The target was Fibronectin type III domain-containing protein, possibly a single domain of it.

Target sequence: MQFRIEDSSTKNGAATLIATTSAKSYTITGLKPRTNYWFHVYSWNGIREGAGSWLAVNTHGIRIRVPTTLTVGTTYTVTYLEYPLGSVPIGTEPSGFFGGGNRQTLSVEVVSVANGISTLEILSSFDKFSDNKLMQRLDDGSFGVFDGVKAIYFKN

Starting minibinder sequence: MPTIILNMPLLNKIKNLEDGEEEVVELSSGREVVIKKDGDLYLVDGDIYAEDADEAYEILNELEQ

Predicted complex (target, then binder):
């Protein structure tokens, strides 16, 4: 028994094959944040399609964790910076705010809080930062994190 | 980037529920969600109705996020 997984922008629409698998589960990676997808999943015998489902998925935004307790549902802005190569320390986390670079502000919402850590979700389809990064507390009491030459800063 | 895990055995089990039967699903968070076949509908997490098994599975995916 095999399964085929296809994606489409519309239910029952033209679909692009992602995978054919004999595994019981399949992990779909590389999805854009805050984007609607339709997945068509069906049994496959090597010749034709059997029973299937059309499944809607709305992906979450990029999430960033901050080691402080915030209130779920509260919105904030954070600062995104993309630095020129060589303009930030490599292999360290920020100790303070680094000015310069290409700057953008992003709206975020607190989506969960546990164990002194709050999860912030970017409220747009912004996709230039890794998901689930953990911020460091900076010397001035704000927070920041590097993702290569990219940074996000949060001041509560 | 977001990822989605398609769990084919679970989807099939929801499709095969008979009236009044329940499936208890443990989310990755440790939270338990109950899916009950309630006549022609599916009751998810005690208060969300889905019109078919595919929709019930979609609601479960949203709760998993």
């Amino acid at each position: 028994m095999q399964f085929r997984i296809e994606d489409s922008s519309t239910k029952n629409g033209a679909a692009t094959l992602i995978a054919t698998t004999s595994a019981k589960s399949y992990t779909i990676t590389g999805l854009k944040p805050r984007t609607n997808y339709w997945f068509h999943v069906y049994s496959w015998n090597g010749i034709r399609e059997g029973a299937g489902s059309w499944l809607a998925v709305n992906t979450h935004g990029i999430r960033i964790r901050v080691p402080t307790t915030l209130t779920v549902g509260t919105t904030y802005t954070v600062t995104y910076l993309e630095y020129p190569l060589g303009s930030v320390p490599i292999g360290t986390e920020p100790s303070g705010f680094f000015g310069g670079g290409n700057r953008q502000t992003l709206s975020v919402e607190v989506v969960s809080v546990a164990n002194g850590i709050s999860t912030l979700e970017i409220l747009s389809s912004f996709d230039k930062f890794s998901d689930n990064k953990l911020m460091q507390r900076l010397d001035d009491g704000s927070f920041g994190v590097f993702d290569g030459v990219k940074a996000i800063y949060f001041k509560n | 980037m977001p990822t989605i895990i398609l769990n084919m055995p679970l989807l099939n089990k929801i499709k095969n529920l008979e009236d009044g039967e329940e499936e208890v699903v443990e989310l990755s968070s440790g939270r338990e969600v109950v899916i009950k076949k309630d006549g022609d509908l599916y009751l998810v997490d005690g208060d969300i109705y889905a019109e078919d098994a595919d929709e019930a599975y979609e609601i479960l995916n949203e709760l998993e996020q």

All structures and binding effects described here were computed rather than measured, and however plausible they seem, they remain predictions.

The first mutant, D54Y in the binder's second helix, was expected to hurt binding badly. D54 had hydrogen-bonded to target S53 and rested against both S53 and L55. With tyrosine in its place, the binder could not be placed on the target with any certainty, so there were no reliable new contacts to compare. A short carboxylate suits a nearby serine hydroxyl, and a large ring may have been unable to fit the same space or make the same bond. The starting design remained the parent sequence.

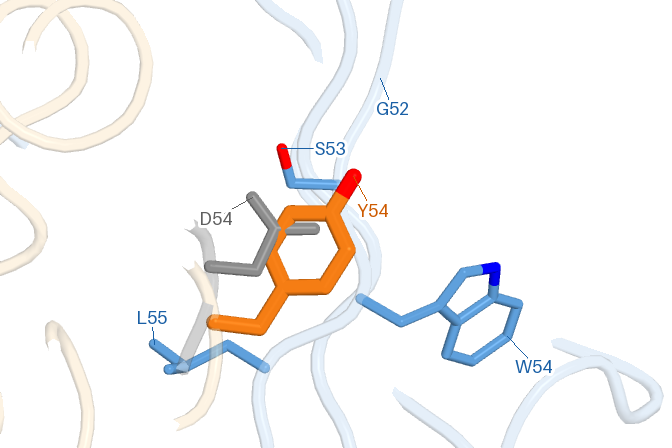
D54Y beside target G52, S53, W54 and L55, with the old side chain in gray, the new one in orange and the target's residues in blue. The close-ups each come from a single predicted structure, whose polar contacts are dashed; the discussion ignores those that don't recur across predictions.

The swap I5T, in the binder's first strand, was expected to help. The isoleucine had simply leaned on target T27, whereas the threonine formed a hydrogen bond with it. Threonine keeps the branched shape that favors a strand and adds a hydroxyl, which probably made it a better partner for a polar neighbor. This mutant became the parent sequence.

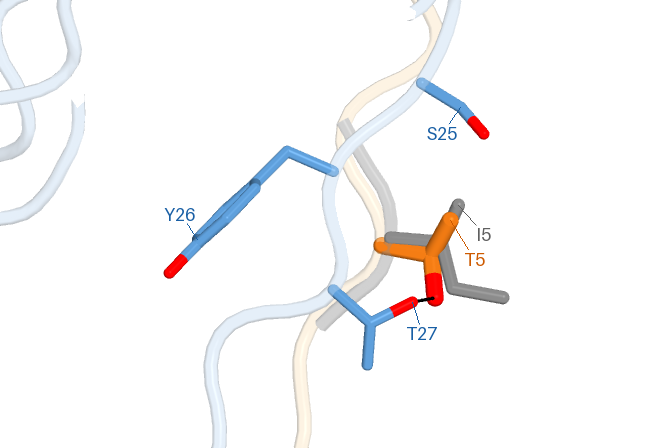
I5T with target S25, Y26 and T27.

One position earlier in that strand, I4G was expected to hurt a great deal. Binder I4 had paired through its backbone with target I28 and set its side chain against L31. The glycine mutant gave no trustworthy model of the complex. Glycine can still make backbone hydrogen bonds, but it has no side chain to bury and is much more flexible, so the swap likely cost both a hydrophobic anchor and some of the strand's order. I4 was kept.

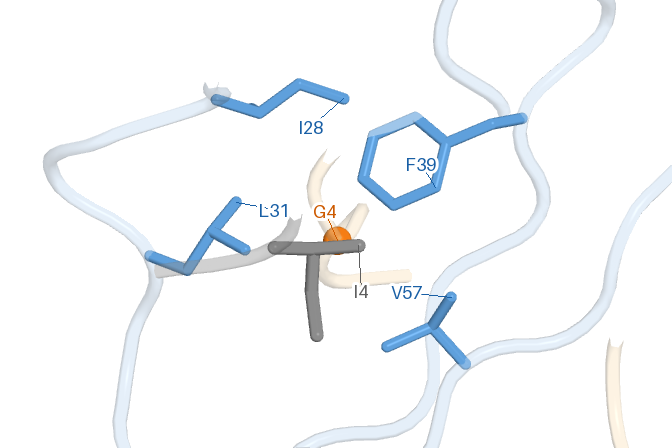
I4G, laid onto the parent sequence's pose, with target I28, L31, F39 and V57.

L6V, also in the binder's first strand, was expected to make little difference. The leucine had touched target I5 and I28 while its backbone bonded to Y26. Valine kept that bond and the contact with target I5, and traded I28 for V41; elsewhere, binder M1 moved off target G30. A somewhat smaller hydrocarbon apparently covered this hydrophobic patch about as well, but with no gain the swap was not carried forward.

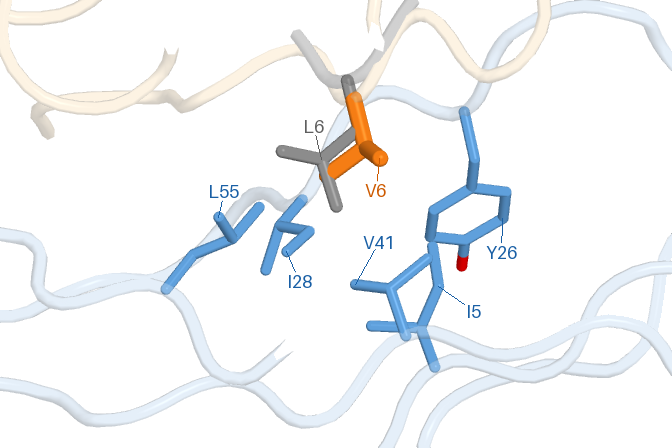
L6V among target I5, Y26, I28, V41 and L55.

In the binder's second helix, E58M was expected to hurt. The glutamate had lain against target L55 and A56 and accepted a hydrogen bond from the A56 backbone. Methionine retained only the L55 contact. Binder D54 picked up a bond to the backbone of target W54, but this evidently did not compensate. An exposed backbone amide on a strand is best served by a good acceptor, which may be why the carboxylate was preferred to a nonpolar chain of similar length. The parent sequence kept E58.

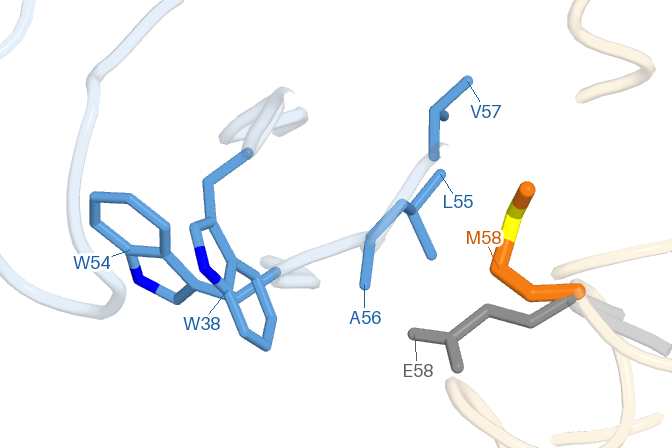
E58M next to target W38, W54, L55, A56 and V57.

The mutant P9E, in the binder's first helix, was expected to help binding. Proline had only rested on target K24. Glutamate kept that contact, formed a salt bridge with the lysine and added a backbone hydrogen bond to it, for which proline lacks the amide hydrogen. Nearby, binder L6 gained contact with target F39, and binder M8 with target S25. The freed backbone amide, the complementary charge and the closer fit could each have contributed. The parent sequence now carried both I5T and P9E.

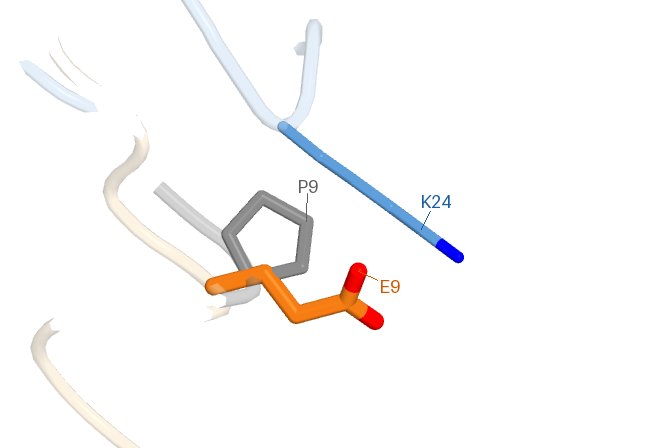
P9E with target K24.

Back on the binder's first strand, L6T was expected to hurt severely. In this parent sequence the leucine touched target I5, I28 and F39. Threonine gave up all of these and touched V41 instead, keeping the backbone pairing with Y26 and adding a side-chain bond to the Y26 backbone. Binder P2 also lost its backbone bond to target L31, and binder I4 its side-chain contact with I28. Valine, nearly the same shape, had been tolerated in the previous parent sequence, so the likely problem was a hydroxyl in a hydrophobic site. The swap was dropped.

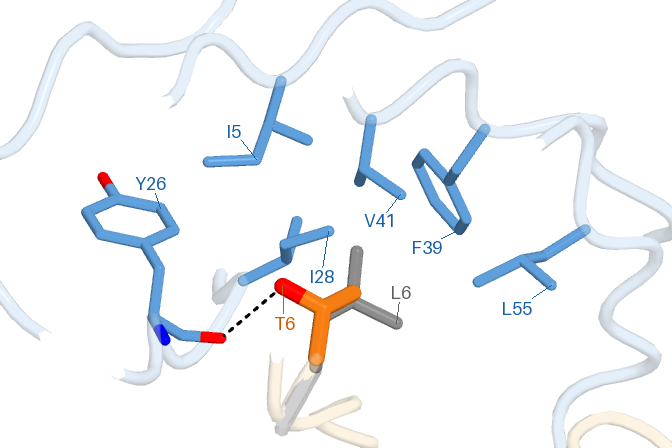
L6T among target I5, Y26, I28, F39, V41 and L55.

At the same position, L6H was also expected to hurt, though less drastically. Histidine preserved the backbone bond to target Y26 and the contact with F39, and reached V41, but lost target I5 and I28. Binder T5 settled against target T27. The ring offered bulk, yet its polar nitrogens were probably a poor match for these nonpolar surroundings. Leucine stayed.

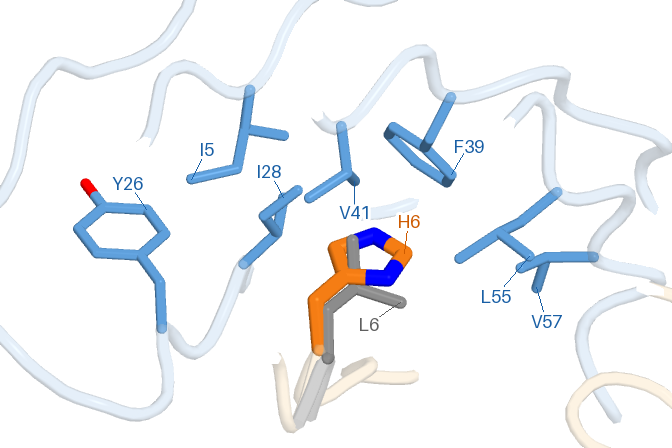
L6H with target I5, Y26, I28, F39, V41, L55 and V57.

Shortening the acid in the binder's first helix with E9D was expected to leave binding about the same. Aspartate still lay against target K24 and kept the backbone hydrogen bond, but the salt bridge was gone. This suggested that the salt bridge was dispensable and that the earlier gain owed more to replacing proline and freeing the backbone amide. Both residues are acidic, however, so a looser attraction to the lysine could not be excluded. E9 remained in the parent sequence.

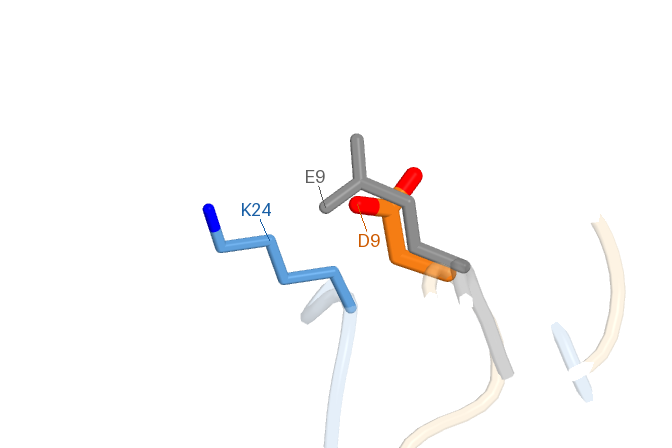
E9D with target K24.

For M1N, in the loop at the binder's N-terminus, no real change was expected. Methionine had touched target G30 and D127, and asparagine touched only G30. Chain ends tend to be mobile, and the contact with D127 seemed to be worth little. The parent sequence was unchanged.

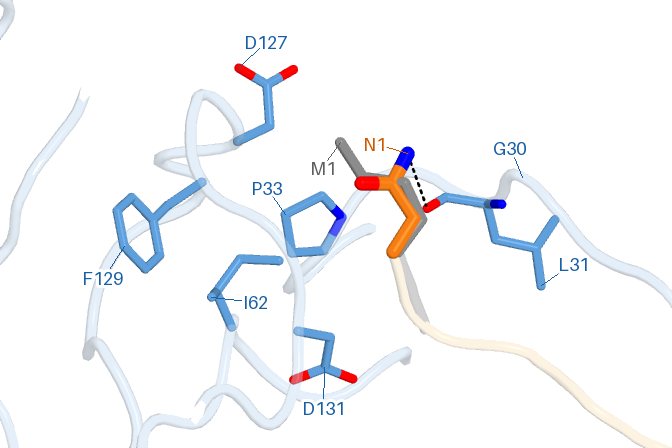
M1N near target G30, L31, P33, I62, D127, F129 and D131.

The swap L6F in the binder's first strand was expected to be roughly neutral. Phenylalanine kept the leucine's contacts with target I5, I28 and F39 and its backbone bond to Y26, and extended to V41, L55 and V57. Binder T5 gained packing against target T27, while binder M8 lost target S25. The patch evidently had room for a ring, which pointed to polarity rather than size as the trouble with histidine. The contacts did not explain why the wider coverage brought no gain, and the swap was not adopted.

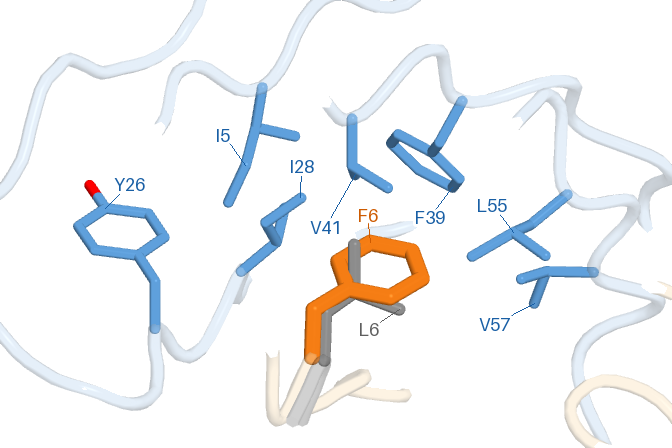
L6F among target I5, Y26, I28, F39, V41, L55 and V57.

N7Y, the next position along the binder's strand, was expected to hurt substantially. Asparagine and tyrosine both lay against target S25. Around them, binder L6 lost target F39 and binder M8 gained target I5. The larger residue may have disturbed the junction between the binder's strand and first helix, but these small shifts did not account for so large a penalty. N7 was retained.

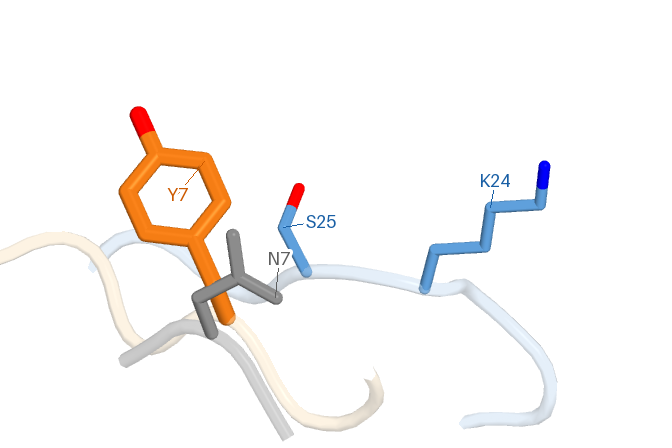
N7Y beside target K24 and S25.

Trimming the binder's strand leucine with L6A was expected to hurt. Alanine held the backbone bond to target Y26 but reached none of target I5, I28 or F39. Binder M1 also left target G30, and binder P2 lost its backbone bond to L31. Strand pairing alone was apparently not enough here. Across the swaps at this position, the site seemed to need a nonpolar side chain at least as large as valine, and the parent sequence again kept leucine.

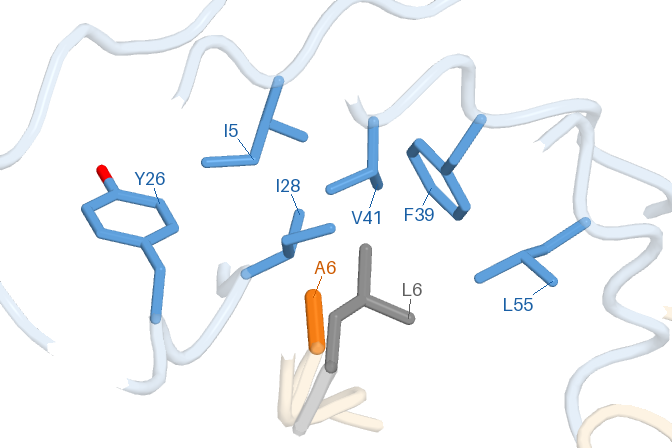
L6A with target I5, Y26, I28, F39, V41 and L55.

An acid at the binder's N-terminus, M1E, was expected to have little effect. The methionine's contacts with target G30 and D127 disappeared, and the glutamate only grazed L31, I62 and D131. Together with the asparagine mutant, this implied that the first side chain contributed little to the interface. The swap was not taken forward.

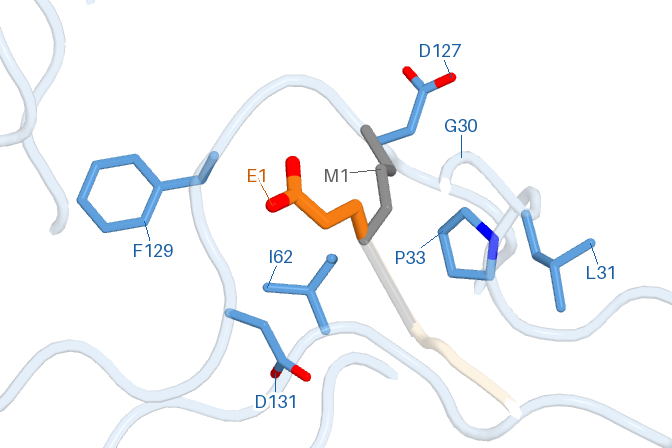
M1E near target G30, L31, P33, I62, D127, F129 and D131.

In the binder's first helix, K15H was expected to hurt heavily. The lysine had hydrogen-bonded to target S53 and to the backbone of G52. Histidine held on to S53 but lost G52, and new contacts elsewhere, from binder M8 to target Y26 and from binder D54 to the W54 backbone, did not rescue it. A long, flexible chain ending in an amine could probably serve both partners in a way that a shorter, rigid and mostly uncharged ring could not. K15 stayed.

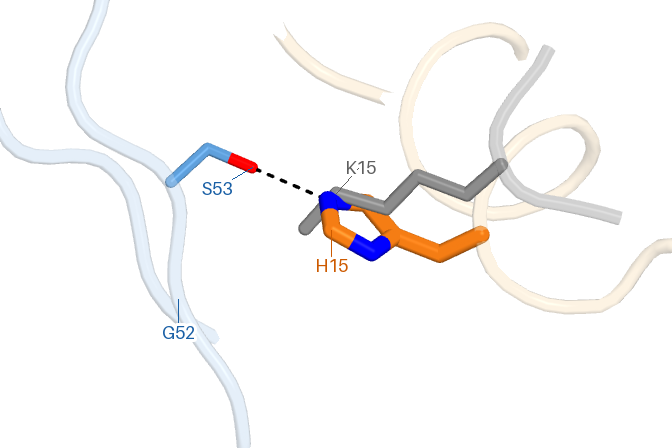
K15H with target G52 and S53.

The mutant M8W, at the start of the same helix, was expected neither to help nor to hurt appreciably. Methionine had lain against target F3, K24, S25 and V41, with a backbone bond to K24. Tryptophan kept that bond and the packing on F3 and V41, and exchanged the packing on K24 and S25 for Y42 and S43. Either large hydrophobic side chain seemed able to cover F3 and V41, and the parent sequence kept methionine.

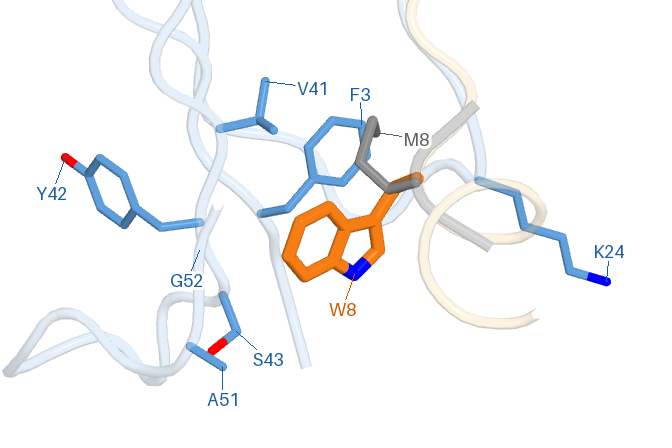
M8W among target F3, K24, V41, Y42, S43, A51 and G52.

Y57K, in the binder's second helix, was expected to hurt sharply. Both the tyrosine and the lysine rested on target L55, so the contacts alone did not explain the loss. A broad aromatic face may shield a leucine better than a thin, charged chain does, or the tyrosine may have supported the binder's own fold. The swap was set aside.

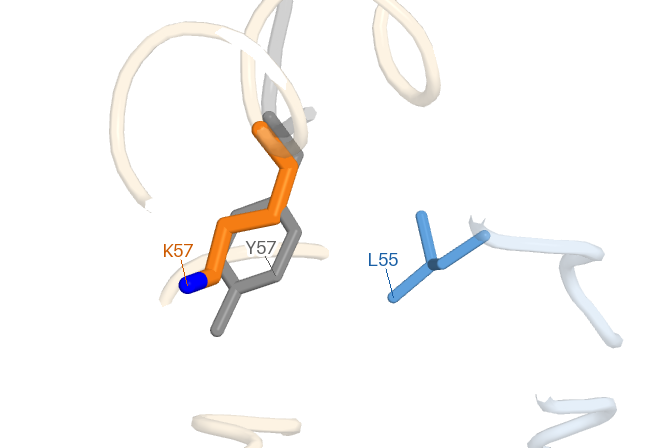
Y57K against target L55.

The best design overall was the parent sequence carrying I5T and P9E. It was predicted to bind far better than the starting design, and its interface was modelled with confidence.

Final sequence: MPTITLNMELLNKIKNLEDGEEEVVELSSGREVVIKKDGDLYLVDGDIYAEDADEAYEILNELEQ

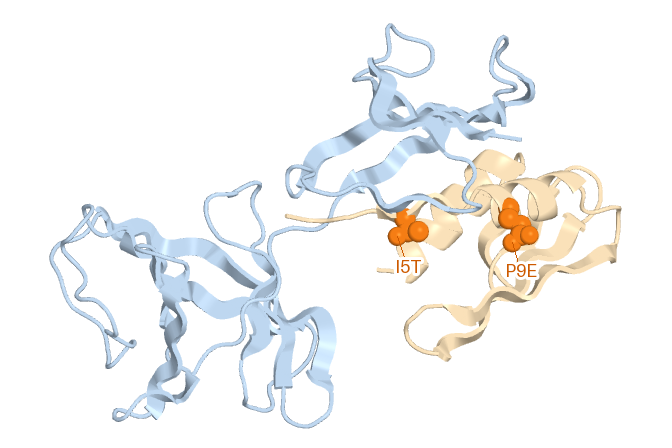
The whole final complex, with the target in pale blue, the binder in pale orange and the side chains that differ from the start as orange spheres.

Taken together, the predictions favored a binder whose backbone paired with the target along K24, Y26, I28 and L31, with nonpolar side chains anchoring that stretch. These were isoleucine at binder position 4, facing target I28, L31, F39 and V57; leucine, valine or phenylalanine at position 6; and methionine or tryptophan at position 8, over target F3 and V41. Between and beyond them, the models preferred a hydroxyl at position 5 for target T27, asparagine over tyrosine at position 7, and glutamate or, about equally, aspartate at position 9, where a free backbone amide could bond to target K24. Along the target strand from G52 to A56, they favored binder K15 for G52 and S53, D54 for S53, an aromatic Y57 against L55 and E58 for the A56 backbone.

The choices to avoid, by these predictions, were glycine at binder position 4, a polar or very small residue at 6, proline at 9, tyrosine at 7 or 54, histidine at 15, lysine at 57 and methionine at 58. Position 1 tolerated both replacements tried, and extra hydrophobic bulk at 6 or 8 brought no predicted benefit.